# Designing a nanobody against dUMP phosphatase

The target is dUMP phosphatase from Gammaproteobacteria.

Target sequence: MLKEWDWILFDADDTLFHFDAYAGLQRLFQQYDVVFSADDYQEYQSVNKPLWVEYQNGAITALQLQHQRFQGWADRLNVTPLDLNNGFLSAMAELCLPLTGAVNLLNSLKGNVKMGIITNGFTALQQIRLERTGFLDYFDLLVISEQVGHAKPHPAIFDHALEKMGNPSRERVMMVGDNPDSDILGGMRAGLATCWLNADNRPLPDGITPTWQVATLQELEEILIA

Starting nanobody, numbered sequentially rather than by an antibody scheme: QVQLQESGGGLVQPGSSLRLSCAASGFNFDLSWMHWVRQAPGKGPEWVSSIDNESIFKNYATSVKGRFSISRDNPSKTLYLQMNSLRPEDSAVYYCARRELYSVKSSVDALDYRGQGTQVTVSS

Backbone model:
């Protein structure tokens, strides 16, 4: 199976790394003597999620997203939104852990298949997380949406990644991710093979037909090395 | 065209301070991690310090930690290195660098430095 692939692209958040935003926000707000509750997290997400939609649609920049999601809390605490965002990103980098099975999968692929990351996440987090987890030397390509100017599932970010790969045959490239509406849809539109990491056993969304569906990265490893 | 121009080096005595500057153009400086690398005569390049695009994460080589301070000014597209308590072993040509976009291997090998550098000489 490994000989069938030239490249495997991975999403970062909730594919290679746990992205526990609630824990990160709790750690951030503890510095301000705030006990950040589950209700606070729901309120945060009521602001954050629509901003991510605007970002993915090109209506706002990544910097505008990062600023605006913290405006309400910054006003309450009499600090800047950037102070809160920077503390949040620092907390997320400190809490960064590989997903279960990620280390083993990457070790099985290293030297046999070229690997890349394609992420809608922010530039500041990518380098530091790869360094702290020891993953830096596994990857040949890192594609970040704010640097490209287009977010997943937009075809332009996938076309950009493929160009940087040297325009391989698209059927020899796999996209692996947890988000069907960005990772799998974007990979399908780009003509790539797709693997949906569906840890929560969610039903398949309408119009999404991944090549594989796995619950764990270990299952993906077993498919690839078979 | 990527351009990196270092300045601020000189000949100083041990214990002195210097502030290096790097003027950057031809790439998106505001979305790039930036780095300082130094090279002493007859030695390979040595990573010194790194800073992310938002100045959230600052990292230093063990040999300079506590003495050097990295900073940047995104409006002016300028990277800085404040070097305090300079030692003879800090003598080198200092280069600023960006991480080569989408090319990753060892930390030094992934850095794209193409300026002339600035000479720092610390001697009594």
């Amino acid at each position: 199976m490994l000989k069938e692939w030239d490249w495997i692209l991975f999403d970062a958040d909730d594919t290679l790394f746990h992205f526990d935003a609630y824990a990160g926000l709790q750690r951030l707000f503890q510095q301000y003597d705030v006990v950040f509750s589950a209700d606070d997290y729901q309120e945060y997400q009521s602001v954050n999620k629509p901003l991510w939609v605007e970002y993915q649609n090109g209506a706002i920049t990544a910097l505008q997203l990062q600023h605006q999601r913290f405006q309400g809390w910054a006003d309450r605490l009499n600090v800047t939104p950037l102070d809160l965002n920077n503390g949040f990103l620092s907390a997320m980098a400190e809490l960064c852990l590989p997903l279960t099975g990620a280390v083993n999968l990457l070790n099985s692929l290293k030297g046999n298949v070229k690997m890349g990351i394609i992420t809608n996440g922010f530039t500041a987090l990518q380098q530091i997380r790869l360094e702290r987890t020891g993953f830096l030397d596994y990857f040949d390509l890192l594609v970040i949406s704010e640097q490209v100017g287009h977010a997943k599932p937009h075809p332009a970010i996938f076309d950009h990644a493929l160009e940087k790969m040297g325009n391989p045959s698209r059927e020899r490239v796999m996209m692996v991710g947890d988000n069907p509406d960005s990772d799998i849809l974007g990979g399908m539109r780009a003509g790539l093979a797709t693997c949906w990491l569906n840890a929560d056993n969610r039903p398949l969304p309408d119009g999404i037909t991944p090549t594989w569906q796995v619950a764990t990265l270990q299952e993906l490893e077993e498919i690839l090395i078979a | 065209q990527v351009q990196l121009q270092e300045s601020g080096g000189g000949l100083v005595q041990p214990g002195s301070s210097l502030r290096l500057s790097c003027a950057a153009s031809g790439f998106n400086f505001d979305l790039s991690w930036m780095h300082w690398v130094r090279q002493a005569p007859g030695k390979g390049p040595e990573w010194v310090s790194s800073i992310d695009n938002e100045s959230i994460f600052k990292n230093y080589a063990t040999s300079v930690k506590g003495r050097f301070s990295i900073s940047r000014d995104n409006p002016s597209k300028t990277l800085y290195l404040q070097m305090n308590s300079l030692r003879p072993e800090d003598s080198a040509v200092y280069y600023c660098a960006r991480r080569e976009l989408y090319s990753v291997k060892s930390s030094v090998d992934a850095l794209d430095y193409r300026g002339q550098g600035t000479q720092v000489t610390v001697s009594s």

All structures and binding outcomes here are computed predictions, with no experimental measurements behind them.

## 1. L101E

Does the L101E variant retain less affinity for the target than the starting design?

Result: No, it is predicted to hold more, and it becomes the running best.

In the binder's CDR3 loop, Leu101 rests against target Gln147. Glutamate trades that contact for a salt bridge with target Lys164, and the neighboring binder Tyr102 gains a backbone-to-backbone hydrogen bond with target Leu142. Pairing opposite charges, which leucine cannot do, probably explains the gain.

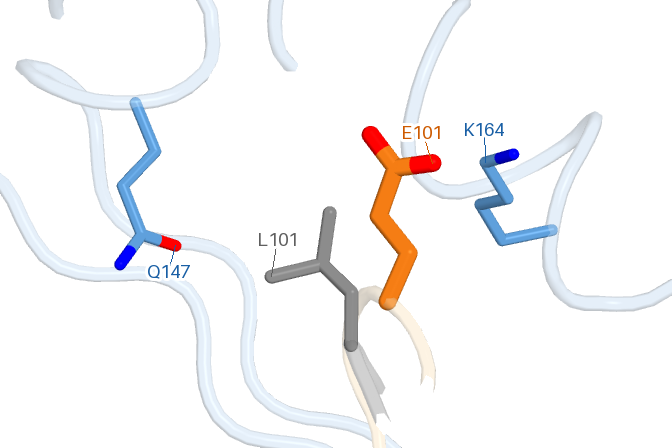
L101E beside target Gln147 and Lys164, with the old side chain gray, the new one orange and target residues blue. These views use one predicted model apiece and draw its polar contacts as dashes; the text follows the consensus of the predictions, so the two can differ.

## 2. V104N

Does V104N sacrifice binding strength?

Result: Yes, predicted strength is sacrificed, and Val104 stays.

This CDR3 valine sits against target Phe139, Asp140 and Leu142. Asparagine only grazes the surface, and the binder's hydrogen bonds to target Gln127 and Leu142 disappear, although binder Glu101 gains one to target His160. A polar amide seems poorly suited to this largely hydrophobic patch.

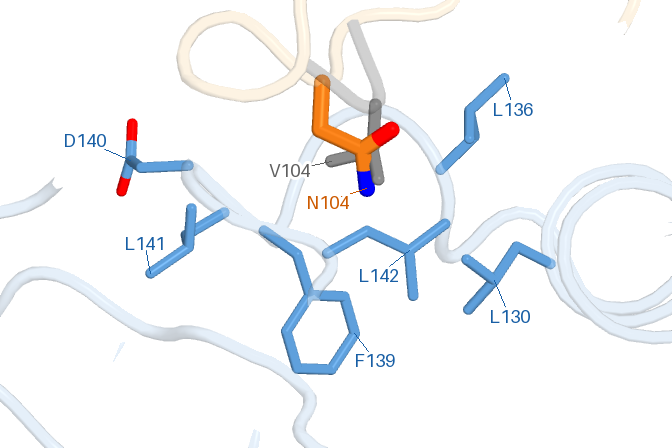
V104N among target Leu130, Leu136, Phe139, Asp140, Leu141 and Leu142.

## 3. F57Y+Y102M

Suppose we introduce F57Y+Y102M. What happens to binding?

Result: Predicted binding decreases sharply, and neither substitution is kept.

In the running best, CDR2 Phe57 lies against target Ser90, Ala93, Ala124 and Ile128. Binder Tyr102 contacts target Leu141 and Lys164 and hydrogen-bonds to His160 and Leu142. The variant adds a hydroxyl to one ring and replaces the other with a flexible chain. It cannot be placed reliably on the target, so no new contacts tell us which change does the damage.

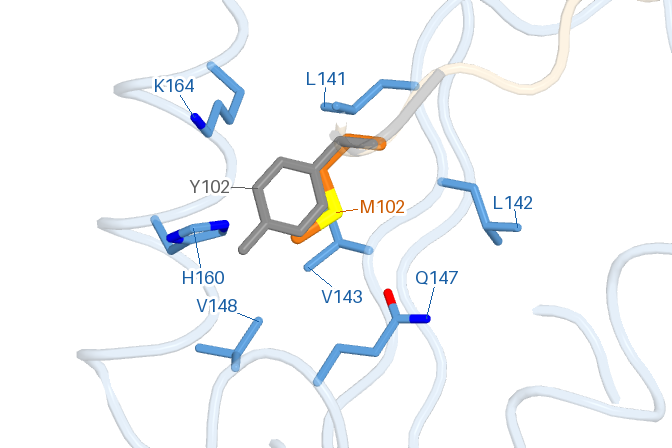
Y102M with nearby target residues, including Leu141, Leu142, His160 and Lys164.

## 4. W33L+Y102G

Gain, loss or no change from W33L+Y102G?

Result: A large predicted gain, and both substitutions join the running best.

In CDR1, Leu33 keeps tryptophan's contact with target Gln127 but gives up Ile128. Binder Gly102 loses all of tyrosine's side-chain contacts yet preserves the backbone hydrogen bond with target Leu142. Binder Glu101 now rests against target His160 and hydrogen-bonds to it, while binder Ser106 loses its bonds to target Asp137.

Removing bulk may let the loops settle more favorably, though neither substitution can be credited alone. The ring at 102 is evidently dispensable in this setting.

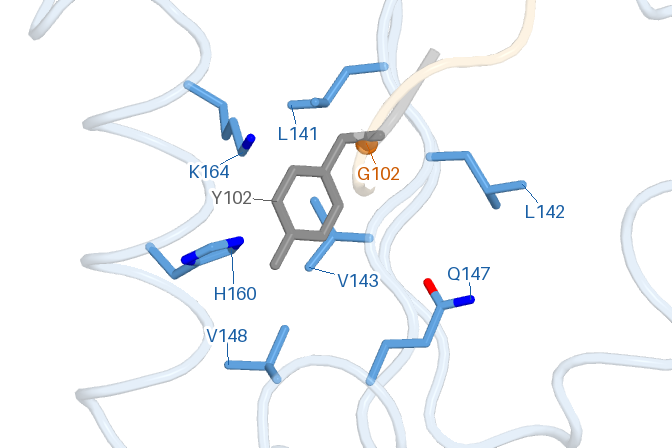
Y102G near target Leu141, Leu142, His160 and Lys164.

## 5. E101A

Does the E101A variant retain less affinity than the running best?

Result: Yes, it is predicted to retain far less, so Glu101 stays.

The binder's glutamate touches target Gln147, hydrogen-bonds to His160, and holds Lys164 through both a salt bridge and a backbone hydrogen bond. Alanine, short and uncharged, merely brushes Lys164. This single substitution suggests that the glutamate's polar network is a major anchor.

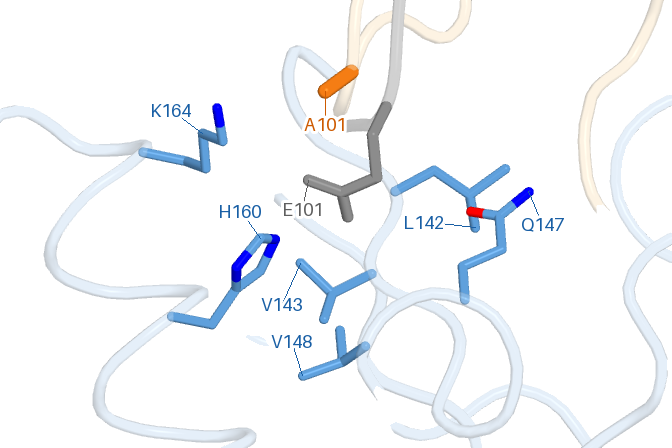
E101A facing target Gln147, His160 and Lys164.

## 6. S106R

Does S106R sacrifice binding strength?

Result: No, predicted strength is roughly preserved, and the running best keeps Ser106.

This CDR3 serine hardly reaches target Leu136. The longer arginine lies against it, but binder Val104 loses its own contact with the same leucine. One contact may simply be replacing another.

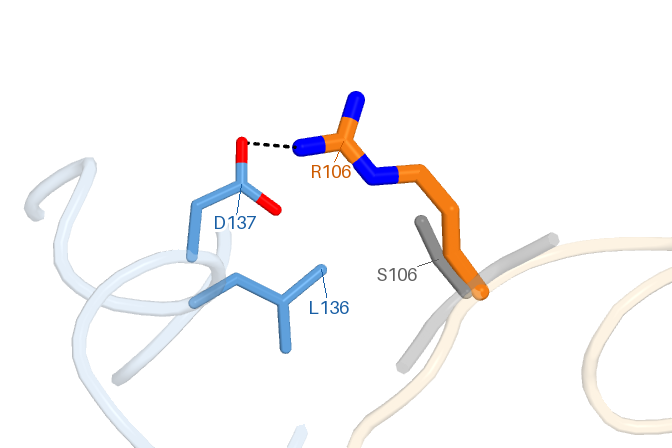
S106R beside target Leu136 and Asp137.

## 7. E54R+R99Q

What happens to binding if we introduce E54R+R99Q?

Result: Predicted binding increases, and both substitutions are carried forward.

In CDR2, Glu54 hydrogen-bonds to target Gln66 and Asn85 and touches Ala124; arginine keeps only the Ala124 contact. In CDR3, Gln99 hydrogen-bonds to target Gln127 just as Arg99 does, so that bond needs no positive charge. Binder Ile56 also picks up a contact with target Ser90.

With hydrogen bonds lost, the contacts do not readily explain the gain, and either substitution could be responsible.

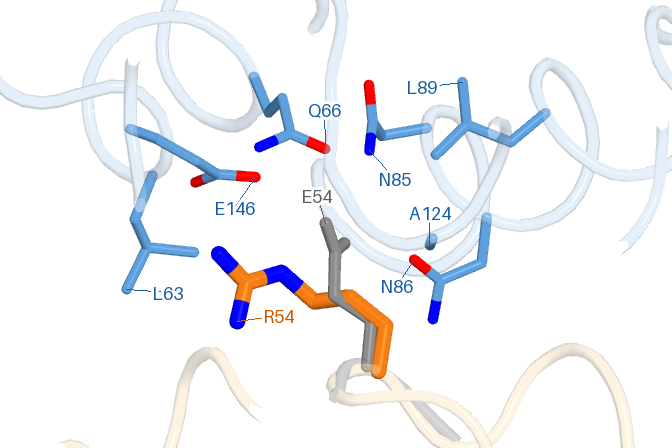
E54R with target residues including Gln66, Asn85, Ala124 and Glu146.

## 8. V104I

Gain, loss or no change from V104I?

Result: Essentially no change in predicted binding, so Val104 remains.

The binder's valine now nestles against target Leu136, Phe139, Leu141 and Leu142. Isoleucine keeps Phe139 and Leu142 and reaches Leu130 in place of the others, while binder Asn59 loses its hydrogen bond to target Glu131. The patch appears to accept a slightly larger branched hydrophobic residue without rewarding it.

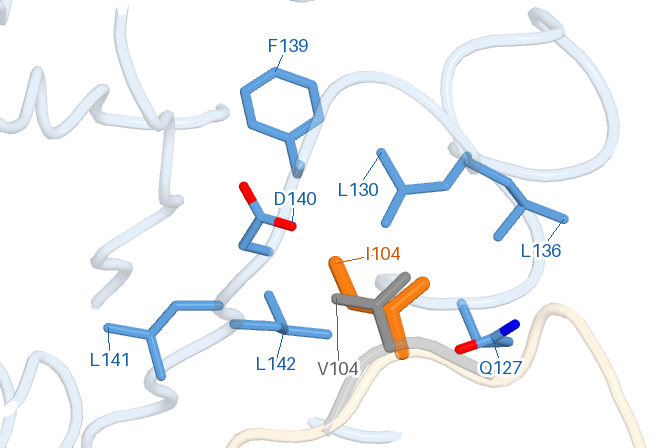
V104I among target Leu130, Leu136, Phe139, Leu141 and Leu142.

## 9. E101K

Does the E101K variant retain less affinity than the running best?

Result: Yes, it is predicted to retain less, and it is set aside.

Binder Lys101 still touches target Gln147, adds a hydrogen bond to that residue's backbone, and keeps the backbone hydrogen bond with target Lys164. However, the salt bridge and the hydrogen bond to target His160 are gone. A long side chain seems to salvage some contacts, but a positive charge is probably a poor neighbor for Lys164.

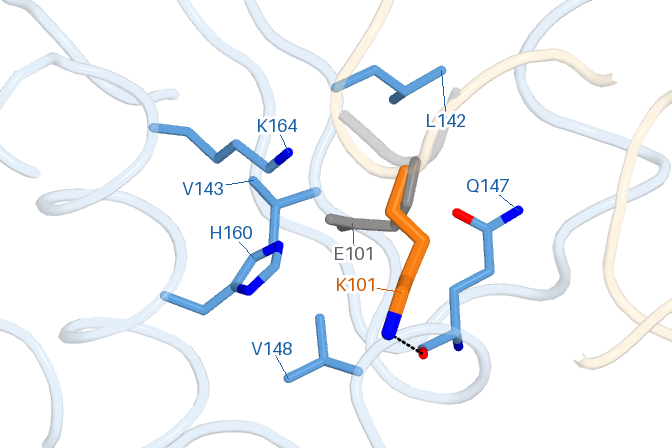
E101K facing target Gln147, His160 and Lys164.

## 10. V104F+S106Y

Does V104F+S106Y sacrifice binding strength?

Result: Yes, modelled strength falls, and the running best stands.

Binder Phe104 keeps valine's partners and adds target Leu130 and Asp140, plus a backbone hydrogen bond to Gln127. Binder Tyr106 lies against target Gln127 and Glu131 and hydrogen-bonds to the latter, whereas serine only skims Asp137.

The extra contacts do not explain a loss. Fitting two aromatic rings may strain the loop, but we cannot separate their effects. A busier interface is not necessarily a better one.

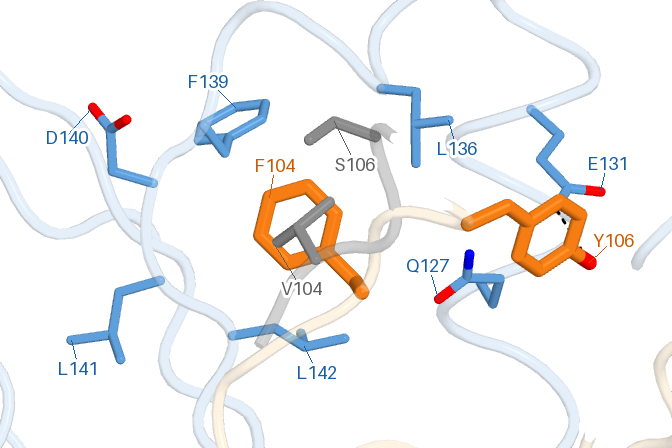
V104F+S106Y near target Gln127, Glu131, Leu136, Phe139 and Leu142.

## 11. E101I+G102Y

Suppose we introduce E101I+G102Y. What happens to binding?

Result: Predicted binding decreases, so Glu101 and Gly102 stay.

Binder Ile101 touches only target Gln147, giving up glutamate's bonds to His160 and Lys164. The restored binder Tyr102 contacts target Leu141, Val143, Val148 and Lys164 and keeps the backbone bond with Leu142. Losing the carboxylate is a likely cause, given the other variants at 101, though the returning ring may contribute.

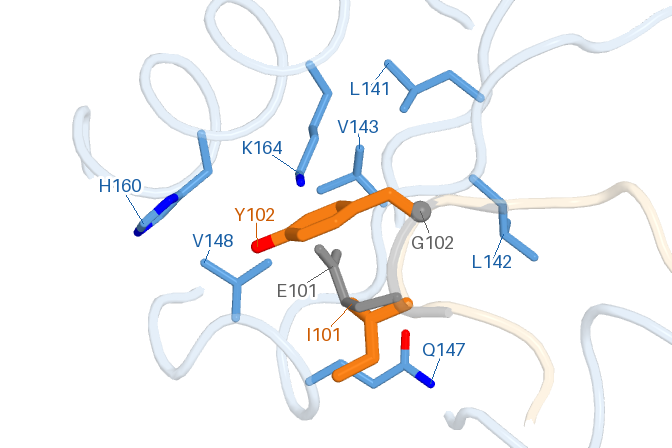
E101I+G102Y with target Leu141, Val143, Gln147, Val148, His160 and Lys164.

## 12. S103E

Gain, loss or no change from S103E?

Result: No appreciable change is predicted, and Ser103 is retained.

This CDR3 serine makes only glancing contact with target Leu142, and glutamate does little more, brushing Gln127 and Leu142. Unlike the glutamate at 101, it finds no positive partner, which may be why it brings no benefit.

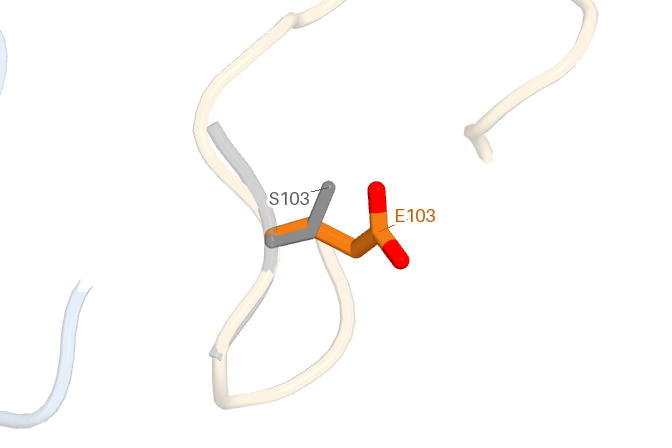
S103E, with no target residue close enough to be drawn.

## 13. S103N

Does the S103N variant retain less affinity than the running best?

Result: No, it is predicted to retain about the same, and it is not adopted.

Asparagine loses serine's faint touch on target Leu142 and finds no lasting partner. Binder position 103 seems to contribute little through its side chain, even though both of its neighbors engage the target.

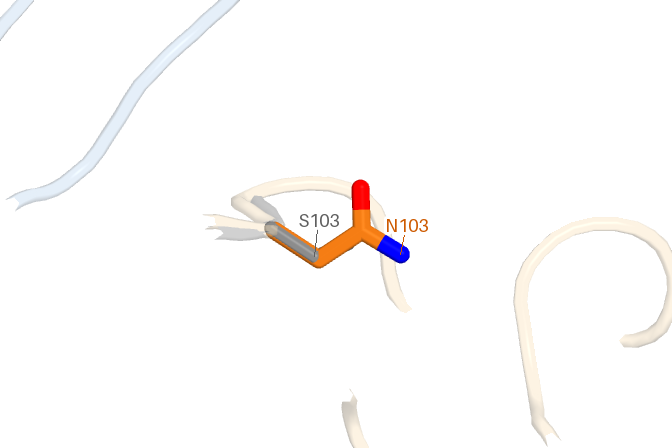
S103N, with no target residue near enough to appear.

## 14. S106I

Does S106I sacrifice binding strength?

Result: No, computed strength is about the same, and Ser106 stays.

The binder's serine only skims target Asp137, and isoleucine makes no consistent contact at all. Small polar, charged and hydrophobic residues fare alike as single substitutions here, suggesting that position 106 lies at the edge of the interface.

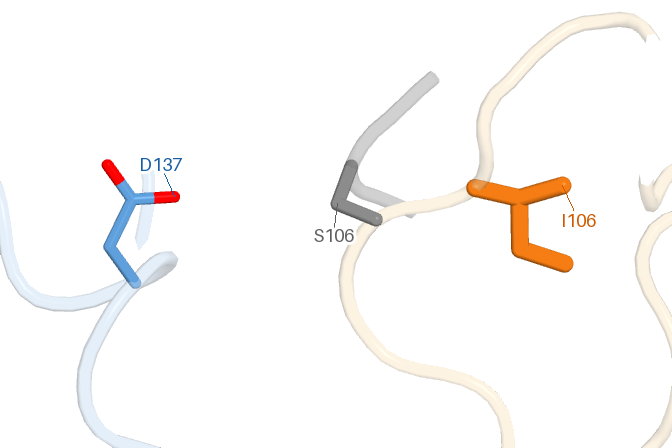
S106I beside target Asp137.

## 15. L33Y+R54M

What happens to binding with L33Y+R54M?

Result: Predicted binding stays roughly put, and the running best is unchanged.

Binder Tyr33 keeps leucine's contact with target Gln127, adds Thr123 and hydrogen-bonds to the backbone of Ala124. Binder Met54 keeps arginine's contact with target Ala124 and adds Leu63. Meanwhile, binder Asn59 loses its bond to target Glu131. Gains and losses may cancel, and in this pairing position 54 does not need a positive charge.

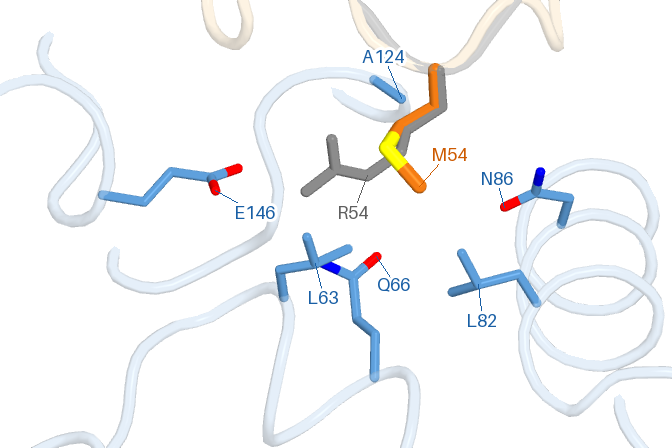
R54M with target residues including Leu63, Ala124 and Glu146.

## 16. N59H

Gain, loss or no change from N59H?

Result: No real change in predicted binding, so Asn59 remains.

This CDR2 asparagine hydrogen-bonds to target Glu131, whereas histidine only grazes Ile128 and Glu131. The bond appears to be worth little, perhaps because water can satisfy the same groups about as well.

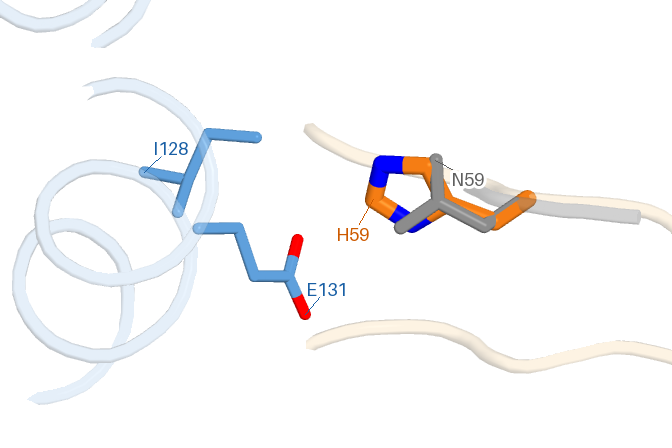
N59H beside target Ile128 and Glu131.

## 17. L31H+D52L

Does the L31H+D52L variant retain less affinity than the running best?

Result: Yes, it is predicted to retain far less, and neither substitution is kept.

In CDR1, Leu31 rests against target Glu146 and Gln147; histidine keeps only the backbone hydrogen bond to Gln147. In CDR2, Leu52 touches target Ala124 as aspartate does, but its neighbors are disturbed. Binder Asn53 loses its hydrogen bond to Ala124, and binder Arg54 leaves Ala124 for target Leu63 and a salt bridge with Glu146. Binder Leu33 also loses target Gln127.

The pair seems to unsettle both loops, at a cost the new salt bridge does not repay. Either substitution could be the cause.

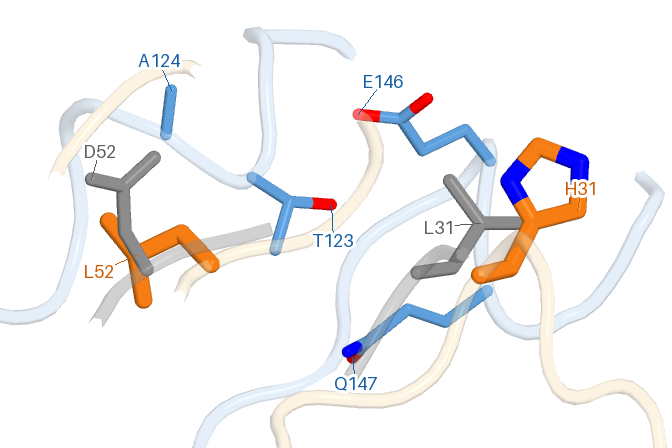
L31H+D52L near target Thr123, Ala124, Glu146 and Gln147.

## The final design

The overall best is the variant from trial 7, which carries W33L+E54R+R99Q+L101E+Y102G and is predicted to bind far better than the starting nanobody.

Final sequence: QVQLQESGGGLVQPGSSLRLSCAASGFNFDLSLMHWVRQAPGKGPEWVSSIDNRSIFKNYATSVKGRFSISRDNPSKTLYLQMNSLRPEDSAVYYCARQEEGSVKSSVDALDYRGQGTQVTVSS

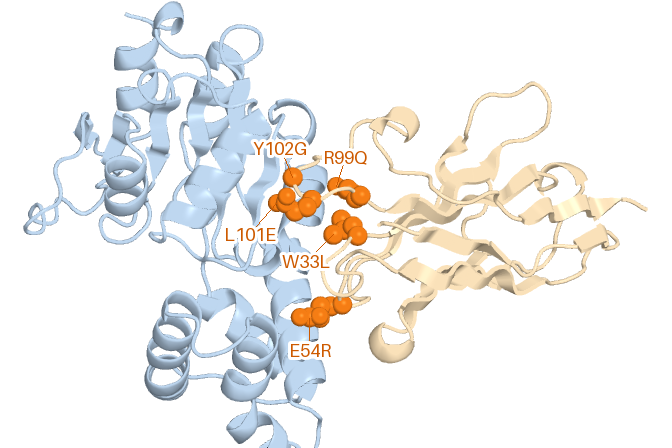
The whole final complex, with the target pale blue, the binder pale orange and side chains that differ from the start as orange spheres.

## What does this target want from a binder?

The predictions most clearly favor two CDR3 side chains. Position 101 wants glutamate, which engages target His160 and Lys164; leucine, alanine and lysine all do worse. Position 104 wants valine or isoleucine against the hydrophobic patch around target Phe139 and Leu142. Between them, position 102 supplies a backbone hydrogen bond to target Leu142, for which glycine suffices.

The predictions also favor binder Leu33 with Gly102, and Arg54 with Gln99, though these gains are established only as pairs. The favored design keeps Leu31 against target Glu146 and Gln147, Asp52 and Asn53 beside target Ala124, and the hydrophobic Ile56 and Phe57 along the target helix bearing Ser90. Their individual contributions are untested. Binder positions 59, 103 and 106 tolerate the single substitutions tried, without benefit.

The predictions argue against removing or reversing the charge at 101 and against a polar amide at 104. They also disfavor V104F+S106Y and, more strongly, F57Y+Y102M and L31H+D52L. On this surface, they favor well-matched chemistry at a few positions over simply adding contacts.